# Design review of a nanobody against TonB

Target, protein TonB from Pseudomonadota: MRLSKISVFFIMGVMTGCASVPLNVYYDHEVTAPATPFNRVKPDYPPSAARNNISGFIVADLVIAENGTVEAINIIESVPSGVFDKNGENAIKKWQYKPARLNGEPVKQYTKVRLDWNI

Starting nanobody, numbered sequentially: ELQLVESGGGLVQAGGSLTVSCAASGFISDDLAFGWSRQAPGKERELVAMINYGGYTVYADTVEGRFTISRDNAKNTLYLQMNSLKPEDTAMYYCVAIDQSPTISVNEPDDYWGQGTQVTVSG

The predicted pose of the binder on its target:
Amino acid sequence: MRLSKISVFFIMGVMTGCASVPLNVYYDHEVTAPATPFNRVKPDYPPSAARNNISGFIVADLVIAENGTVEAINIIESVPSGVFDKNGENAIKKWQYKPARLNGEPVKQYTKVRLDWNI
Amino acid sequence: ELQLVESGGGLVQAGGSLTVSCAASGFISDDLAFGWSRQAPGKERELVAMINYGGYTVYADTVEGRFTISRDNAKNTLYLQMNSLKPEDTAMYYCVAIDQSPTISVNEPDDYWGQGTQVTVSG
Repeated sequence: MRLSKISVFFIMGVMTGCASVPLNVYYDHEVTAPATPFNRVKPDYPPSAARNNISGFIVADLVIAENGTVEAINIIESVPSGVFDKNGENAIKKWQYKPARLNGEPVKQYTKVRLDWNI
Repeated sequence: ELQLVESGGGLVQAGGSLTVSCAASGFISDDLAFGWSRQAPGKERELVAMINYGGYTVYADTVEGRFTISRDNAKNTLYLQMNSLKPEDTAMYYCVAIDQSPTISVNEPDDYWGQGTQVTVSG
């Protein structure tokens, strides 16, 4: 099993993308203070879904950066497929958190969210 | 249902201090954070301070170092101590409760607002 420190070398040569992300992204149980949302803008209802009375949801894994912004969004479940994804991402990318801390130092944290659109 | 009632607004001179408070009644869950949002005439609402159930606080850059949010869980009362007030702090101040649950219902309210209390900073 390879240690996540190999991803650090990946950062040395590239100034782009999540492939360059530092290794220390923590789960909520691994930090002393979790990332805490303080501004979660609600997404819009897609107009065609609203007109056709389509309800649904997305589930997304997020990376919350050390400055409290949403650094990465990975939609892991989307029902109906493709209907709510864009509107969900457009809202989530604007969300603001107080960052997670490990022993007083701000760290990146994984978190999971669900967005429900109901008619 | 949750109700939020602000008090303590008024007229104050620039450089002065004022405390506003918010009495919360009804159902209160651990998923709720409480805060203060303000709106000046012709401007967008601004969240100025928030405190979660565990006492974790956040401030807007425009007020950090001058404002202090606190809560008294025994009285279900939220306070905002405002020091070094500026004319730019003139606004209607709203007590807000913000749902921090990992599940968000897009088309239902997940925040609660009081009626507001006016703070006017002269000078």

All structures and changes in binding came from a computational model judging predicted interfaces, not from measurement.

Step 1. Ile98 to Val and Asp110 to Tyr, both in the nanobody's CDR3, weakened the modelled interaction. Ile98 had only grazed TonB Phe38, whereas Asp110 had formed a salt bridge with TonB Lys42. Losing that charge was a plausible cause, but the variant could not be placed reliably and the swaps were not separated. The starting design remained the template.

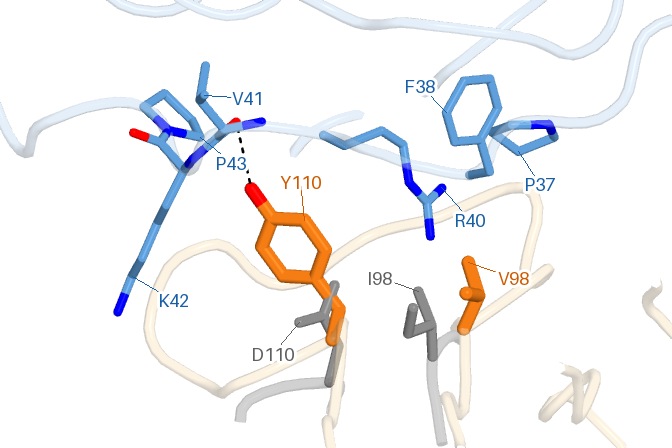
Ile98 to Val and Asp110 to Tyr near TonB Phe38, Arg40 and Lys42, with old side chains gray, new ones orange and target residues blue. Only one of the repeated predictions is pictured each time, with dashes for its possible hydrogen bonds; the discussion ignores those that don't recur across predictions.

Step 2. Ile104 to Val, in CDR3, was predicted to bind better and became the template. Valine kept isoleucine's packing against TonB Arg40, Trp95 and Leu115 and its backbone hydrogen bonds to the target strand at Arg114 and Asp116, while adding contact with TonB Lys42. Elsewhere, nanobody Met50, Ile98 and Asp110 settled against TonB Thr36, Phe38 and Arg40 respectively, suggesting that the smaller side chain allowed a closer fit.

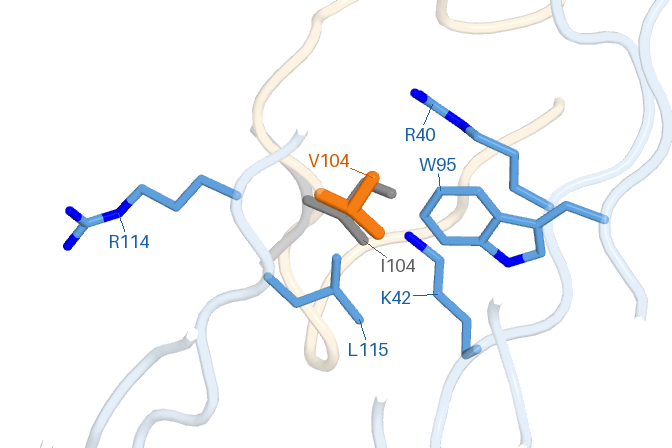
Ile104 to Val among TonB Arg40, Lys42, Trp95 and Leu115.

Step 3. Ile98 to Met with Val104 to Arg underperformed badly in silico and was dropped. No dependable binding geometry emerged. A long cation probably suited neither TonB's nonpolar Trp95 and Leu115 nor its positive Arg40 and Lys42, though the methionine may have contributed.

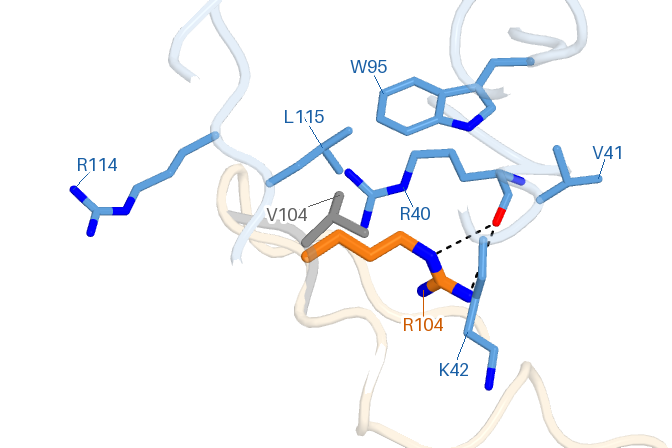
Val104 to Arg beside TonB Arg40, Lys42 and Trp95.

Step 4. Tyr56 to Trp, in CDR2, left predicted binding about the same, and the template kept tyrosine. Contact shifted from TonB Ala33 to neighbouring Pro34, apparently an even trade along this target loop.

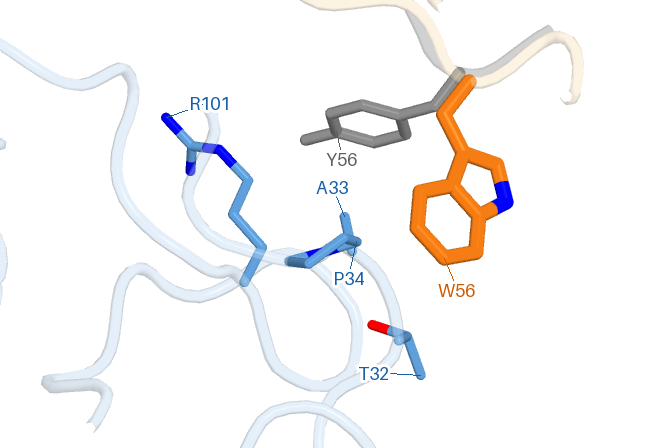
Tyr56 to Trp near TonB Thr32, Ala33 and Pro34.

Step 5. With Ile98 to Leu and Val104 to Trp, the modelled interaction became much weaker, and neither swap was kept. The old side chains had rested on TonB Phe38 and the patch around TonB Trp95 respectively; where the new ones lay was uncertain. Tryptophan's bulk was a likely problem, though this pair alone could not establish it.

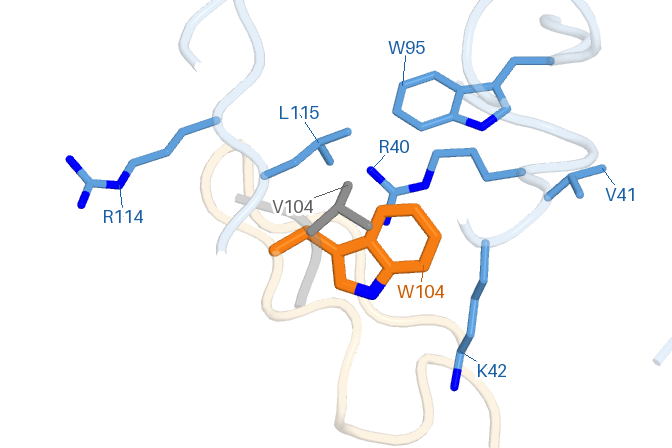
Val104 to Trp with TonB Arg40, Trp95 and Leu115.

Step 6. Gln100 to Glu and Val104 to Ile, both in CDR3, were together predicted to bind far worse and were discarded. Gln100 had lain against TonB Pro37 and hydrogen-bonded to its backbone, but the variant had no trustworthy placement. It differed from the starting design only by Glu100, suggesting that a negative charge was poorly tolerated there.

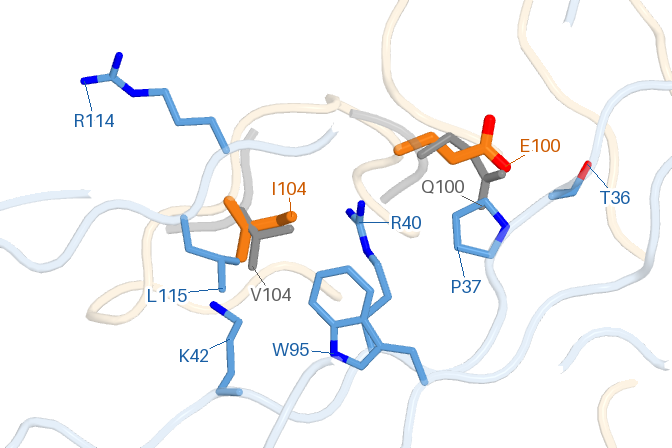
Gln100 to Glu and Val104 to Ile near TonB Pro37, Arg40 and Trp95.

Step 7. Ile98 to Met plus Gln100 to Pro fell far below the template in silico. Methionine reached beyond TonB Phe38 to Pro37 and Arg40, while proline still touched TonB Pro37 without the hydrogen bond. Nanobody Met50 and Asp110 lost their packing on TonB Thr36 and Arg40. Proline's rigidity or methionine's length may have shifted the loop, and neither was retained.

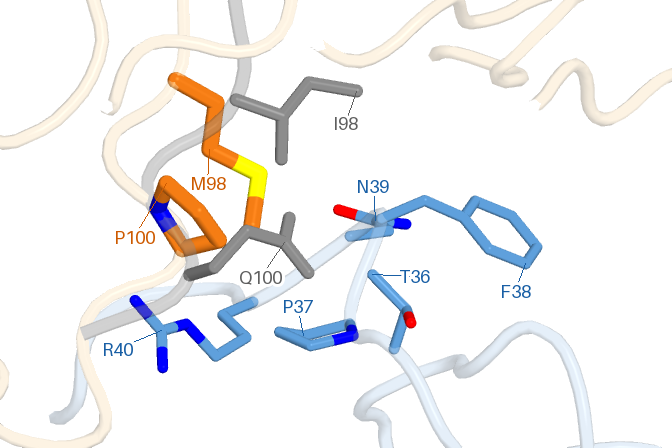
Ile98 to Met and Gln100 to Pro along TonB Pro37, Phe38 and Arg40.

Step 8. Val104 to Ile with Pro109 to Asn, in CDR3, gave a weaker modelled interaction, so the template stood. Either residue at 109 merely brushed TonB Lys42. Isoleucine gave up valine's contact with that lysine, nanobody Ile98 lost its packing on TonB Phe38, and nanobody Asp110 lost its packing and salt bridge with TonB Arg40. This looked largely like a reversal of step 2.

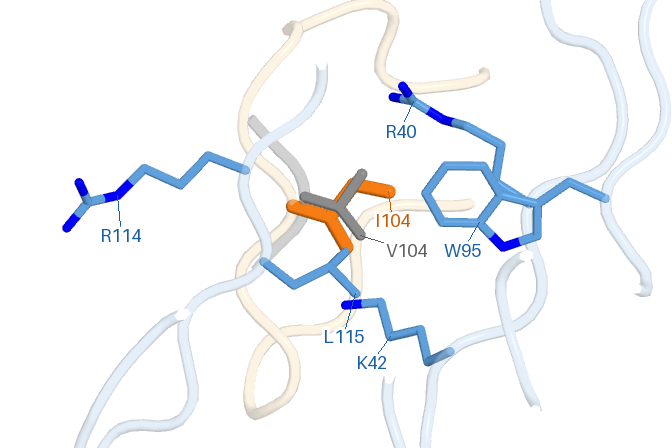
Val104 to Ile amid TonB Arg40, Lys42, Trp95 and Leu115.

Step 9. Predicted binding fell sharply with Ile98 to Arg and Asp110 to Asn, which were set aside. Arginine exchanged packing on TonB Phe38 for a hydrogen bond to its backbone. Asparagine offered hydrogen bonds in place of salt bridges to TonB Arg40 and Lys42, and nanobody Met50 left TonB Thr36. Both swaps made CDR3 more positive, probably a liability against this basic stretch.

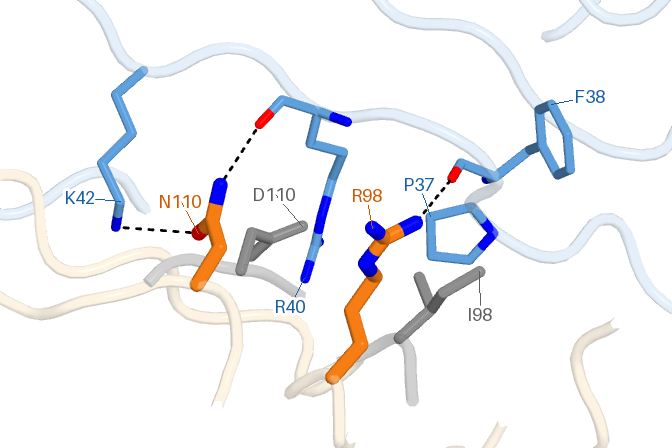
Ile98 to Arg and Asp110 to Asn facing TonB Phe38, Arg40 and Lys42.

Step 10. Val104 to Trp, this time alone, underperformed heavily in silico and was rejected. Valine had fitted among TonB Arg40, Lys42, Trp95 and Leu115, whereas tryptophan yielded no credible complex. The site seemed too tight for a large ring, which could also account for step 5.

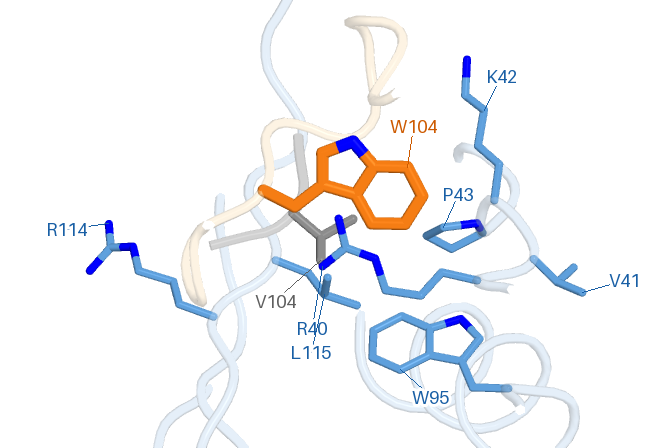
Val104 to Trp beside TonB Lys42, Trp95 and Leu115.

Step 11. Gln100 to Val and Ser105 to Asn, both in CDR3, strengthened the modelled interaction and entered the template together. Valine stayed against TonB Pro37 without glutamine's hydrogen bond, so that bond appeared dispensable. Asparagine preserved serine's backbone hydrogen bond to TonB Lys42. The contacts did not explain the gain, and neither swap could be credited alone.

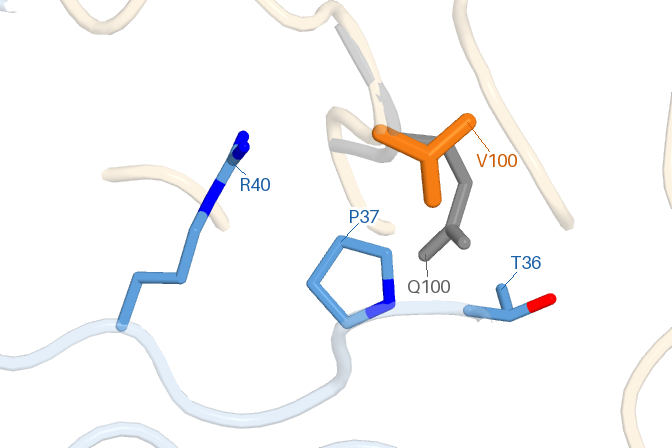
Gln100 to Val near TonB Thr36, Pro37 and Arg40.

Step 12. The pair Ile98 to Arg and Val104 to Ile was predicted to bind much worse and went no further. Arginine again traded packing on TonB Phe38 for a bond to its backbone, and isoleucine lost touch with TonB Lys42. Nanobody Met50's contact with TonB Thr36 and Asp110's salt bridge to TonB Arg40 also disappeared, suggesting a wider loosening.

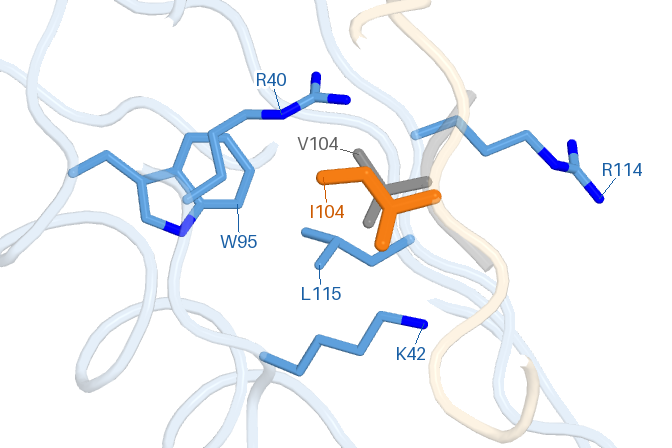
Val104 to Ile with TonB Arg40, Lys42 and Trp95.

Step 13. Val106 to Leu, in CDR3, underperformed in silico, and valine stayed. Leucine retained contact with TonB Pro43 and Trp117 and the backbone pairing with TonB Asp116, but no longer packed against that aspartate. The shorter, beta-branched valine probably matched the strand better.

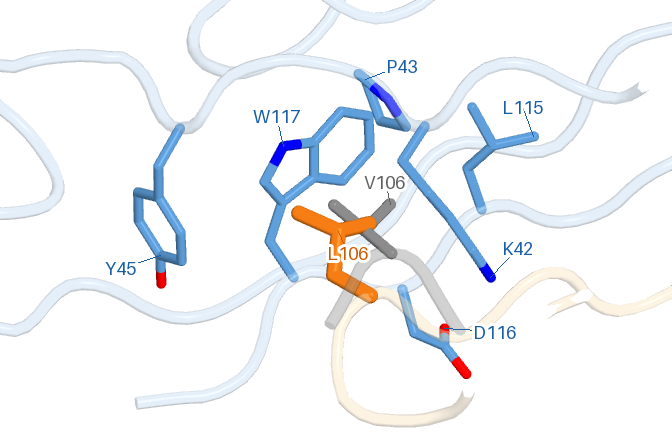
Val106 to Leu among TonB Pro43, Asp116 and Trp117.

Step 14. Asn105 to Thr weakened the modelled interaction and was not adopted. Both residues made the same backbone hydrogen bond to TonB Lys42, so the contacts left the loss unexplained.

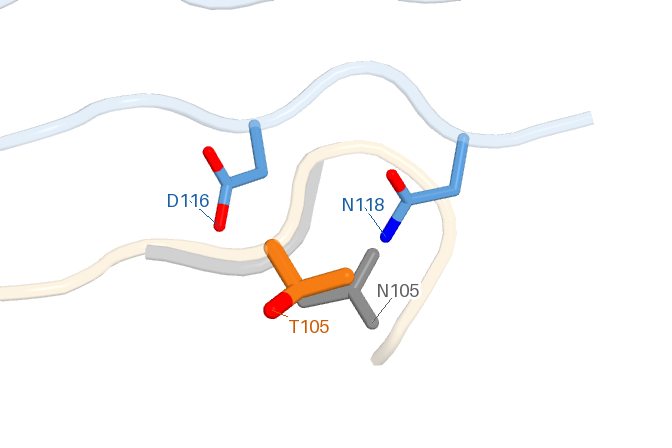
Asn105 to Thr near TonB Asp116 and Asn118.

Step 15. Asp99 to Glu, in CDR3, made no appreciable difference to predicted binding, and the template was unchanged. The hydrogen bond to TonB Arg40 persisted; as a backbone interaction, it was presumably indifferent to a longer acidic side chain.

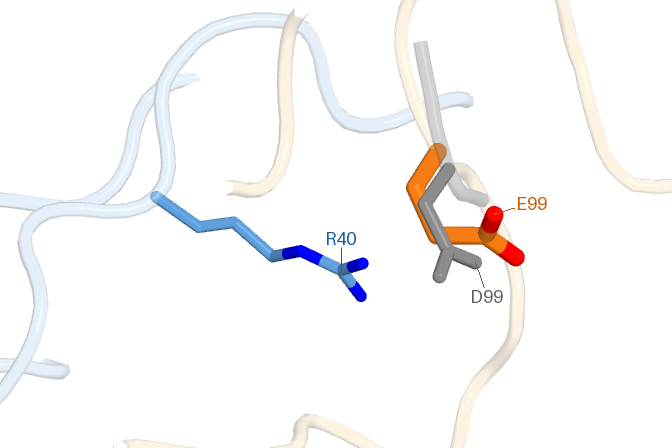
Asp99 to Glu beside TonB Arg40.

Step 16. Met50 to Glu in CDR2 and Val106 to Lys in CDR3 made the modelled interaction far weaker, and both were dropped. Methionine had leaned on TonB Thr36, and valine on TonB Pro43, Asp116 and Trp117. The variant's position was unresolved. Putting charges where nonpolar side chains had packed was probably costly, but either swap could have been responsible.

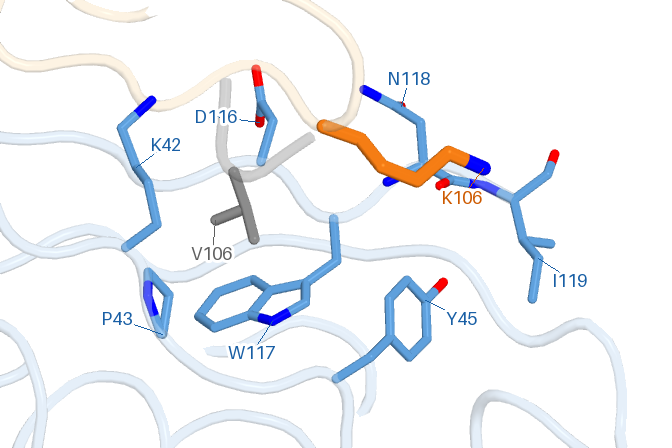
Val106 to Lys, laid onto the earlier design's pose, near TonB Pro43, Asp116 and Trp117.

Step 17. Val58 to Asp, in CDR2, outperformed the template in silico and was kept. Aspartate maintained valine's contact with TonB Lys98 and added a salt bridge to TonB Arg101. Matching the charge of this basic patch was the likely benefit.

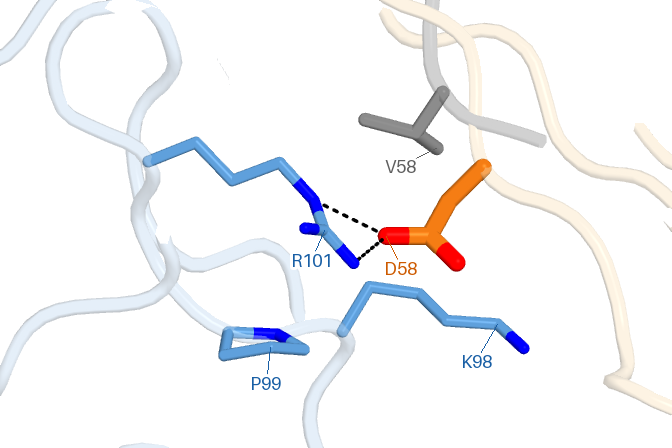
Val58 to Asp facing TonB Lys98, Pro99 and Arg101.

The best design overall carried Val58 to Asp, Gln100 to Val, Ile104 to Val and Ser105 to Asn. It was predicted to bind far better than the start, with a confidently modelled interface.

Final nanobody: ELQLVESGGGLVQAGGSLTVSCAASGFISDDLAFGWSRQAPGKERELVAMINYGGYTDYADTVEGRFTISRDNAKNTLYLQMNSLKPEDTAMYYCVAIDVSPTVNVNEPDDYWGQGTQVTVSG

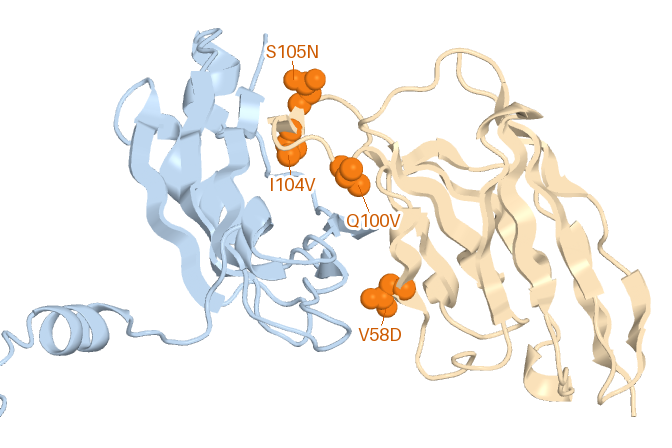
The final complex, with TonB pale blue, the nanobody pale orange and side chains that differ from the start as orange spheres.

The predictions favored a CDR3 whose backbone, at positions 102, 104 and 106, paired with TonB Arg114 and Asp116, with compact valines at 104 and 106. They favored acidic side chains opposite basic ones: nanobody Asp58 at TonB Arg101 and, on less direct evidence, nanobody Asp110 at TonB Arg40 and Lys42. The nanobody's nonpolar Leu47, Met50, Ile98 and Val100 covered the target strand from Thr36 to Phe38. Asparagine was preferred to threonine at nanobody position 105, while 56 and 99 tolerated conservative swaps. The predictions argued against larger side chains at 104 or 106 and against glutamate at 100. From paired swaps only, they also cautioned against proline at 100, charges at 50, 98, 104 or 106, and losing the acid at 110.